# Side-chain changes in a minibinder against a GNAT acetyltransferase

The target was an acetyltransferase (GNAT) family protein from Glycomycetaceae.

Target sequence: MTLTTWYFEMRDRVGLNPAKAPAEPVSLVRAEIPSTAFSRFLYTAVGGDWNWTDRLVWSEAEWRAYLERPGVETWVGYVRGTPIGFAELDGTSPHEVELAYFGLLPDFIGRGFGGHLLTEAIAKAWTLHTRWPAIESPQRVWGHTCTDDSPVALRNYESRGFRVYRTEES

Starting binder: MSEFSFFSVRNYEKQKAVAEENGLKPLERLDFMEFFFAFKRRFLRENPGKTHLTMRDVKEAYLEYLRENQ

The two are predicted to dock like this:
Amino acid sequence: MTLTTWYFEMRDRVGLNPAKAPAEPVSLVRAEIPSTAFSRFLYTAVGGDWNWTDRLVWSEAEWRAYLERPGVETWVGYVRGTPIGFAELDGTSPHEVELAYFGLLPDFIGRGFGGHLLTEAIAKAWTLHTRWPAIESPQRVWGHTCTDDSPVALRNYESRGFRVYRTEES
Amino acid sequence: MSEFSFFSVRNYEKQKAVAEENGLKPLERLDFMEFFFAFKRRFLRENPGKTHLTMRDVKEAYLEYLRENQ
């Protein structure tokens, strides 16, 4: 079985190409108090169609161990109070911020929100260090996607200015 | 896959098997996660040009950790 994984990065914040803002305002809110139930909900609700399986077996303690690391941020987009998608940022490694997960809830796919929410998430990644005193500004923002994800995911990342720097077959 | 794939069932079971093949008691997943977070932070600090970990990097560090703590 062959799985292709693309690793993408942005090495300068001026490389961010913003998407068009949707007509409906999107409020981007950080979930500052770690909630294992909420994070599990976001992961399963967004990732269910894309075969996100790595965290399905995590216990509450394992979720907490991940979420409580300084530099991990969960950003949720809301339209008129309804969550529409999320981004999870991991700034715990030196010199970088990872866009660990990003996606929309199913009811909001294809309605013009995805590029905008991604734009906002990338902006938050570049400023993550301003929220965590011990973390320095990143030299790059990066992530990965694979053949199991949305068929348009890579194009969405590239449209924002990400460039693929590594491809793996497995 | 992201470094989070090291916590997946497939990758955790592989690291567990490697420990057992070397006569060592593997860590439970939570303790392995804490080991891995600490190792990754140190490794990237000591190797600022690196953009990823390899399974070999993690395996060697893990076995060393287990030998020192058993």
């Amino acid at each position: 079985m062959t799985l292709t994984t693309w690793y993408f990065e942005m090495r300068d914040r001026v490389g961010l190409n913003p998407a068009k803002a949707p007509a409906e305002p999107v409020s981007l809110v950080r979930a500052e108090i770690p909630s294992t139930a909420f994070s599990r909900f976001l992961y399963t609700a967004v990732g269910g169609d894309w075969n996100w399986t790595d965290r399905l077996v995590w216990s509450e303690a394992e979720w907490r161990a991940y979420l409580e690391r300084p530099g991990v941020e969960t950003w949720v987009g809301y339209v008129r109070g309804t969550p529409i998608g999320f981004a999870e940022l991991d700034g715990t490694s030196p010199h970088e911020v990872e866009l660990a997960y990003f996606g929309l809830l199913p009811d909001f796919i294809g309605r013009g929100f995805g590029g905008h929410l991604l734009t906002e998430a990338i902006a938050k990644a570049w400023t993550l260090h301003t929220r965590w005193p011990a973390i320095e500004s990143p030299q790059r923002v990066w992530g990965h996607t694979c053949t199991d994800d949305s068929p348009v995911a890579l194009r969405n990342y590239e449209s924002r200015g990400f460039r693929v720097y590594r491809t793996e077959e497995s | 896959m992201s470094e989070f794939s090291f916590f997946s069932v497939r990758n955790y079971e592989k690291q567990k098997a490697v420990a057992e093949e070397n006569g060592l008691k593997p860590l439970e997943r939570l303790d392995f996660m804490e080991f891995f977070f600490a190792f990754k932070r140190r490794f990237l600090r000591e190797n600022p040009g690196k953009t990823h970990l390899t399974m070999r990097d993690v395996k060697e560090a893990y076995l060393e950790y287990l030998r020192e703590n058993q």

All structures and effects on binding were computed, not measured.

## 1. p.Val9Leu and p.Arg29Tyr

Together, p.Val9Leu and p.Arg29Tyr were expected to reduce affinity greatly relative to the starting binder. In the binder's first helix, Val9 had rested against target Val57, while Arg29 in its second helix formed a salt bridge with target Glu62. The candidate could not be placed reliably, perhaps because tyrosine cannot supply that positive charge, although the bulkier leucine may also have mattered.

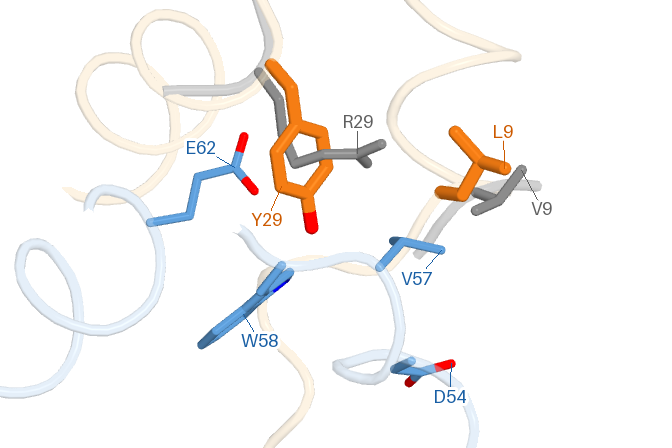
Changes p.Val9Leu and p.Arg29Tyr overlaid near target Val57 and Glu62, with old side chains gray, new ones orange and target residues blue. Each close-up shows one of several predicted models, with close polar atoms joined by dashes; the text follows the consensus of the predictions, so the two can differ.

## 2. p.Glu3Phe, p.Ser8Phe and p.Arg41Met

Predicted affinity fell with p.Glu3Phe, p.Ser8Phe and p.Arg41Met. In the binder's opening loop, Phe3 reached target Tyr7 and His144, where Glu3 had lacked a steady partner, but Phe8 only grazed target Trp58, whereas Ser8 had lain against target Asp54. Binder Met41 met target Pro94, and the shifted pose gave binder Ser2 a backbone hydrogen bond to target Ala100. The added contacts apparently did not compensate for the rearrangement.

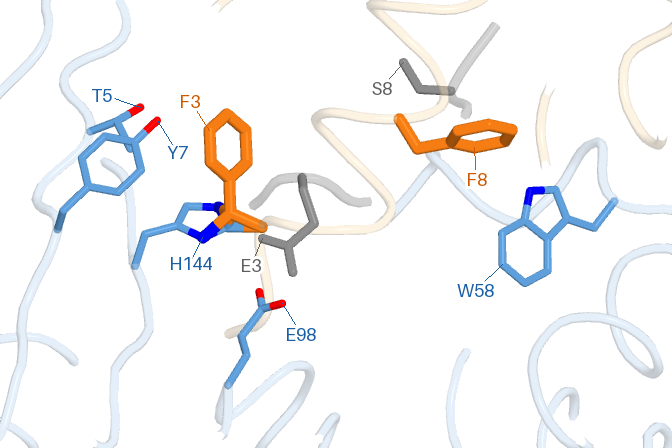
Changes p.Glu3Phe and p.Ser8Phe with target Tyr7, Trp58 and His144.

## 3. p.Phe4Tyr, p.Arg29Asn and p.Thr51Glu

The candidate bearing p.Phe4Tyr, p.Arg29Asn and p.Thr51Glu was expected to be a weaker binder. Of the two binder loop residues, Phe4 had merely brushed target Asp54, while Thr51 had hydrogen-bonded through its backbone to target Arg140. No dependable pose emerged. One plausible cost was that short, neutral asparagine could not reproduce the salt bridge to target Glu62.

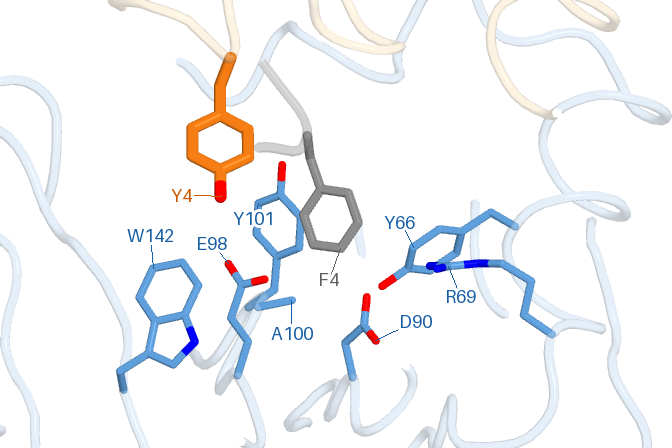
Change p.Phe4Tyr overlaid with target Glu98, Tyr101 and Trp142.

## 4. p.Phe6Tyr, p.Gln15Met and p.Arg45Val

With p.Phe6Tyr, p.Gln15Met and p.Arg45Val, predicted affinity rose sharply, and this candidate became the current lead. Binder Phe6 had made no steady contact, but in the new pose Tyr6 lay against target Tyr7 and Arg166 and formed a backbone hydrogen bond to target Glu168. Binder Val45 settled against target Pro94, which Arg45 had only skimmed, while Met15 found no steady partner.

Elsewhere, binder Phe4, Arg10 and His52 gained contacts with target Arg166, Asp54 and Trp142, respectively, as Ser8 and His52 gave up their earlier ones. Tyrosine's polar ring may have suited this mixed aromatic and charged surface, but no change was tested alone.

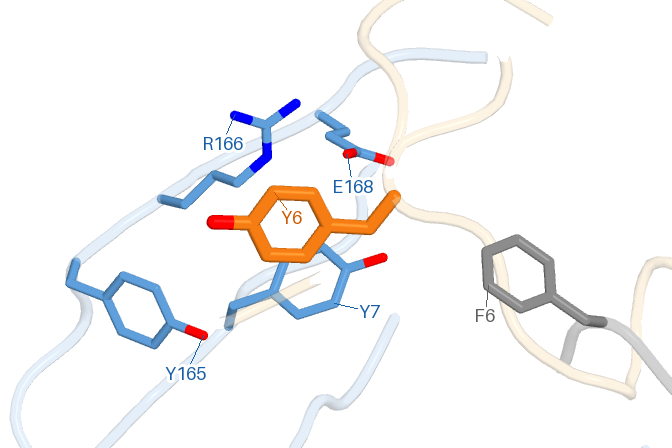
Change p.Phe6Tyr with target Tyr7, Arg166 and Glu168.

## 5. p.Tyr6Arg and p.Leu44Ala

The pair p.Tyr6Arg and p.Leu44Ala left predicted affinity about the same, so the current lead was kept. The pose moved, and binder Arg6 traded the tyrosine's partners for a salt bridge to target Glu98, a hydrogen bond to the backbone of target Ala100 and contact with target His144. Binder Ala44 still met target Pro94, as leucine had. The new interactions seemed to balance those lost.

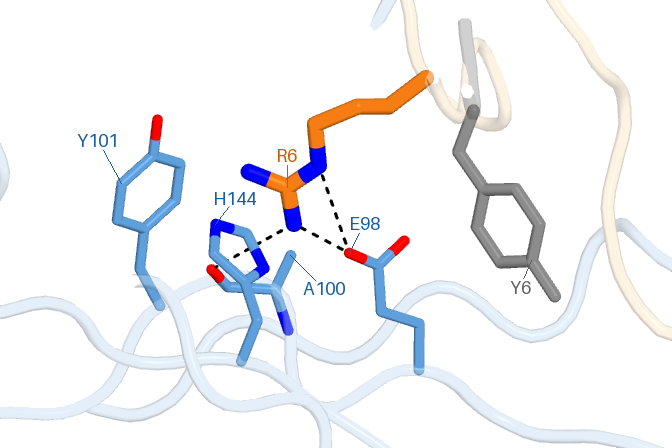
Change p.Tyr6Arg with target Glu98, Ala100 and His144.

## 6. p.Arg29Val, p.Phe37Gln and p.His52Gln

Combining p.Arg29Val, p.Phe37Gln and p.His52Gln was expected to give a much weaker binder. Binder Phe37 had nestled against target Tyr66 and Arg69, and binder His52 against target Trp142 and Tyr165, with a hydrogen bond to the latter. Removing both rings, along with the charge facing target Glu62, may explain why the candidate had no well-defined placement.

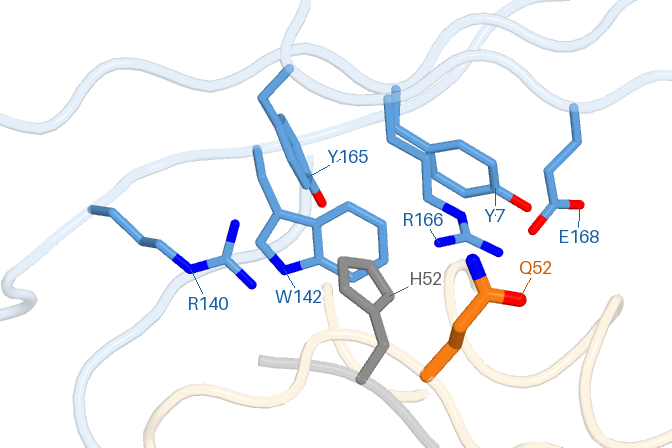
Change p.His52Gln overlaid near target Trp142 and Tyr165.

## 7. p.Tyr6Gln, p.Arg10Trp and p.Arg29Asn

Predicted affinity fell steeply after p.Tyr6Gln, p.Arg10Trp and p.Arg29Asn. Arg10, in the binder's first helix, had touched target Asp54 and hydrogen-bonded to target His144. The new pose was uncertain, but losing two arginines beside acidic target residues probably worsened the charge match, and the ring that had met target Tyr7 was also gone.

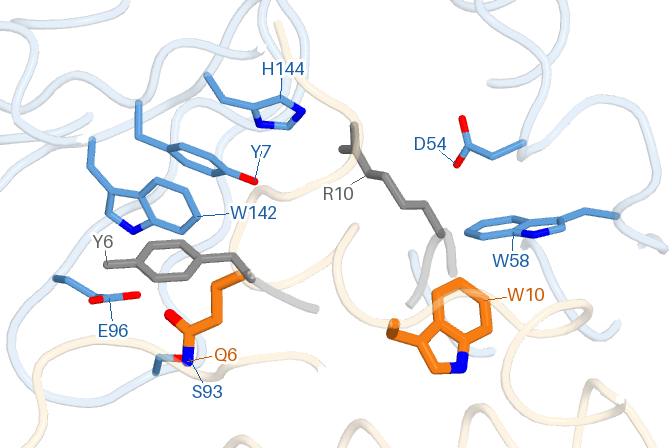
Changes p.Tyr6Gln and p.Arg10Trp overlaid near target Tyr7, Asp54 and His144.

## 8. p.Tyr6Val and p.Leu30Met

The changes p.Tyr6Val and p.Leu30Met were expected to reduce affinity substantially. Yet binder Val6 retained the tyrosine's partners, and Met30 in the second helix sat against target Ala61 and Glu62, as leucine had. Binder Lys40 even gained a salt bridge to target Glu96. The contacts did not explain the decline.

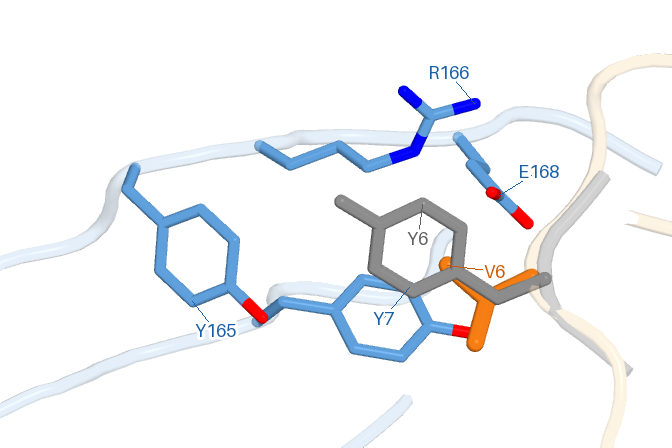
Change p.Tyr6Val with target Tyr7, Arg166 and Glu168.

## 9. p.Phe4Asp and p.Phe37Asp

A far weaker binder was expected from p.Phe4Asp and p.Phe37Asp. Binder Phe4 had hydrogen-bonded to target Arg166 through its backbone, which aspartate could in principle also do. A small carboxylate, however, seemed a poor substitute for the broad face of binder Phe37 against target Tyr66 and Arg69. Without a reliable pose, that remained an inference.

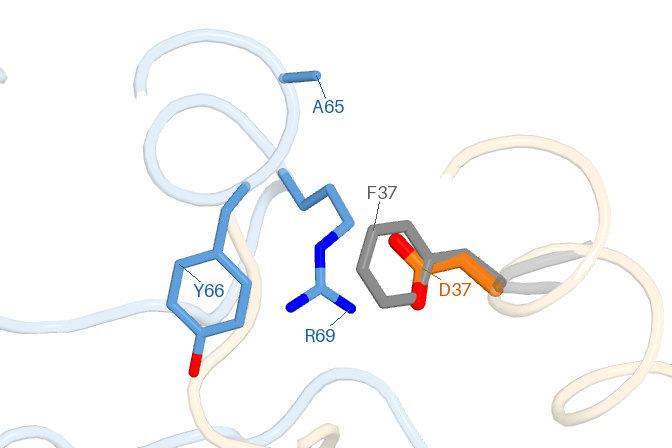
Change p.Phe37Asp overlaid near target Ala65, Tyr66 and Arg69.

## 10. p.Ser5Asp and p.Tyr6Arg

Predicted affinity held roughly steady with p.Ser5Asp and p.Tyr6Arg, and neither was carried forward. In a shifted pose, binder Asp5 met target Trp142 and formed a salt bridge with target Arg166, which serine had only brushed. Binder Arg6 again paired with target Glu98 but also approached the like charge of target Arg55. That repulsion and the loss of earlier contacts may have offset the gains.

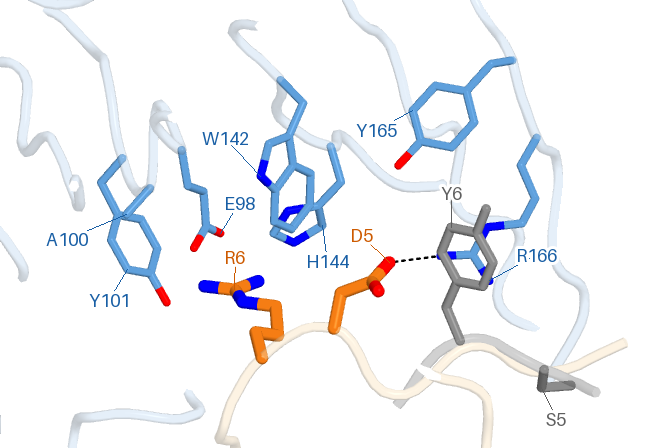
Changes p.Ser5Asp and p.Tyr6Arg with target Glu98, His144 and Arg166.

## 11. p.Arg29Leu and p.Leu30Tyr

Introducing p.Arg29Leu and p.Leu30Tyr was expected to reduce affinity severely. These neighbouring binder positions had covered the target helix at Ala61 and Glu62, and the candidate lacked a trustworthy pose. Leucine could not maintain the salt bridge, and tyrosine may have been too bulky for the adjacent site.

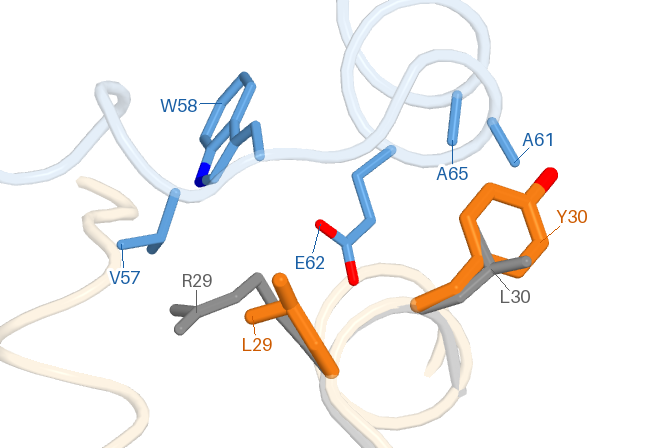
Changes p.Arg29Leu and p.Leu30Tyr overlaid near target Ala61 and Glu62.

## 12. p.Val9Ala and p.Arg10Met

With p.Val9Ala and p.Arg10Met, predicted affinity fell far below that of the current lead. Binder Val9 had only grazed target Trp58, whereas binder Arg10 had engaged target Asp54 and His144. Methionine's lack of a charge or side-chain hydrogen-bond donor was therefore a plausible cause, though the candidate's placement was unresolved.

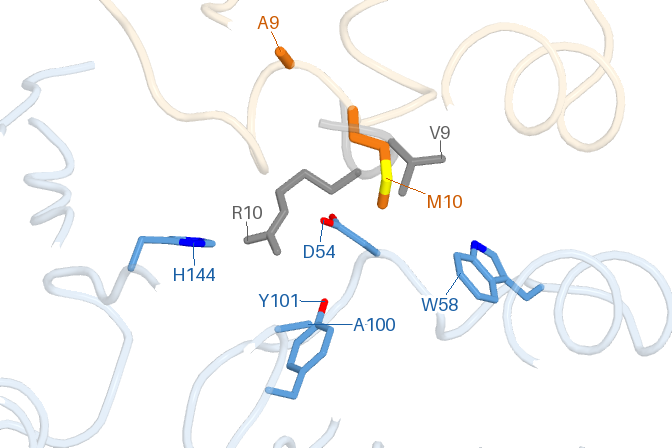
Changes p.Val9Ala and p.Arg10Met with target Asp54, Trp58 and His144.

## 13. p.Met33Leu and p.Val45Arg

The change p.Met33Leu and the reversion p.Val45Arg were together expected to enhance affinity, making this candidate the current lead. In the binder's second helix, Leu33 kept contact with target Glu62 but lost methionine's reach to target Trp58 and Tyr66, while Arg45 again only skimmed target Pro94.

As both sites lost contact, the benefit may have come from the accompanying shift in pose. Binder Met1 took over from Phe4 in bonding to target Arg166, binder Glu3 met target Tyr7 and hydrogen-bonded to target Tyr165, and binder Tyr6 left target Arg166 and Glu168.

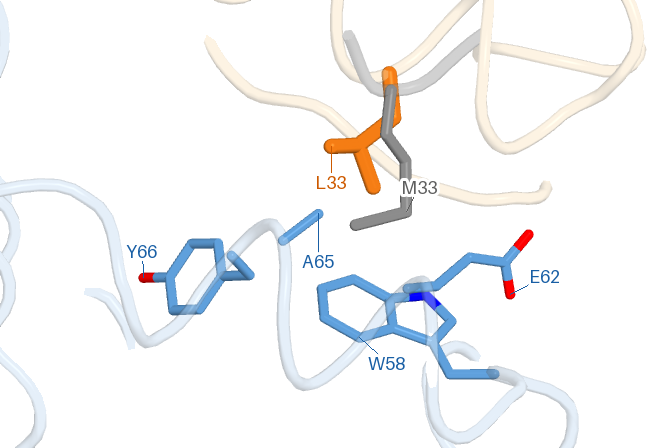
Change p.Met33Leu with target Trp58, Glu62 and Tyr66.

## 14. p.Arg10Ala and p.Leu30Met

The candidate with p.Arg10Ala and p.Leu30Met was expected to be a much weaker binder. Binder Arg10 had hydrogen-bonded to target Asp54 through its backbone and to target Ser170 through its side chain, a bond alanine cannot make. No pose was convincing. Methionine at binder position 30, facing target Ala61 and Glu62, had also accompanied the decline in candidate 8, so either change could have been responsible.

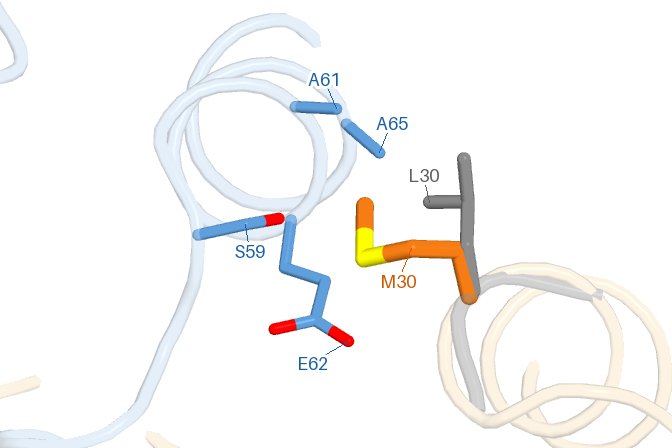
Change p.Leu30Met overlaid near target Ala61 and Glu62.

## 15. p.Ser2Glu and p.Lys59Arg

Predicted affinity rose with p.Ser2Glu and p.Lys59Arg, and both entered the current lead. Binder Ser2 had lightly touched target Arg166 and Glu168, and its replacement sat near the like charge of the latter. Position 59, in the binder's third helix, had no steady target contact before or after. Binder Arg41 gained contact with target Thr92, but binder Tyr6 lost a hydrogen bond to target His144 and binder Leu33 left target Glu62. These contacts offered no clear reason for the gain.

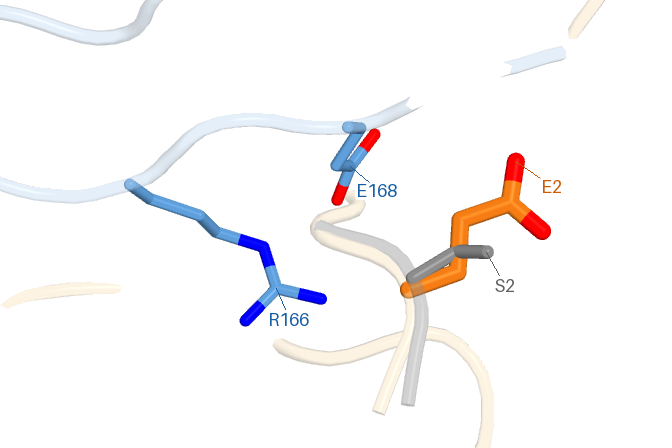
Change p.Ser2Glu with target Arg166 and Glu168.

## 16. p.Tyr6His and p.Lys40Tyr

Making p.Tyr6His and p.Lys40Tyr was expected to reduce affinity greatly. Binder Tyr6 had lain among target Tyr7, Trp142 and His144, while binder Lys40 touched target Ser93 and formed a salt bridge with target Glu96. The smaller ring, the lost charge or both may have left the candidate without a settled pose.

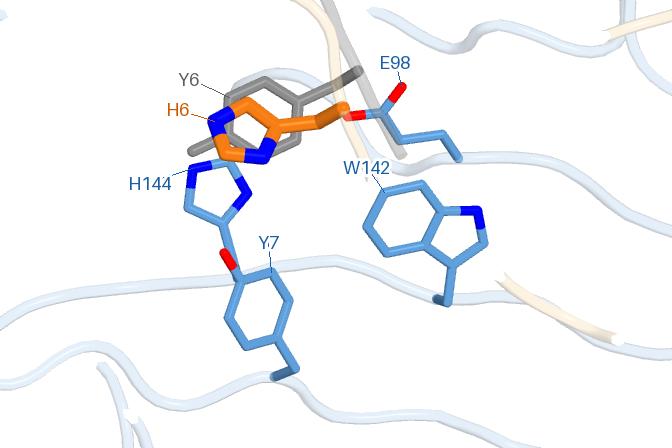
Change p.Tyr6His overlaid near target Tyr7, Trp142 and His144.

## The resulting design

Candidate 15 was the best overall, with a confidently modelled interface, and was expected to be a far stronger binder than the start. It carried p.Ser2Glu, p.Phe6Tyr, p.Gln15Met, p.Met33Leu and p.Lys59Arg.

Final binder: MEEFSYFSVRNYEKMKAVAEENGLKPLERLDFLEFFFAFKRRFLRENPGKTHLTMRDVREAYLEYLRENQ

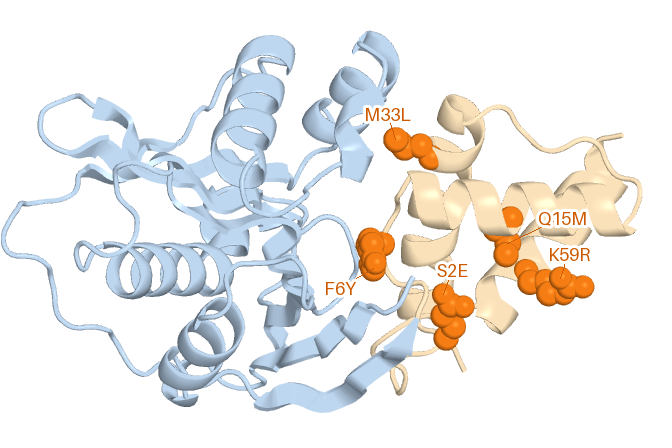
The final complex, with the target pale blue, the binder pale orange and side chains that differ from the start as orange spheres.

## What this target wants from a binder

Along the binder's second helix, the predictions favored positive charges facing target acids, with Arg29 at target Glu62 and Lys40 at target Glu96. Between them they favored nonpolar packing, with Leu30 at target Ala61 and Glu62 and the ring of Phe37 at target Tyr66 and Arg69. In the first helix, they favored keeping Val9 and Arg10 near target Asp54.

The opening loop was more adaptable. Binder position 6 accepted tyrosine among the target's aromatic residues, or arginine reaching target Glu98, whereas valine, glutamine and histidine appeared only in candidates predicted to be much weaker. Binder positions 44 and 45, beside target Pro94, tolerated differing sizes.

Because changes always came in groups, these preferences remained inferences. The predictions argued most consistently against neutralizing binder Arg29 or Arg10, replacing Leu30 with methionine or tyrosine, and exchanging Phe37 for a polar side chain.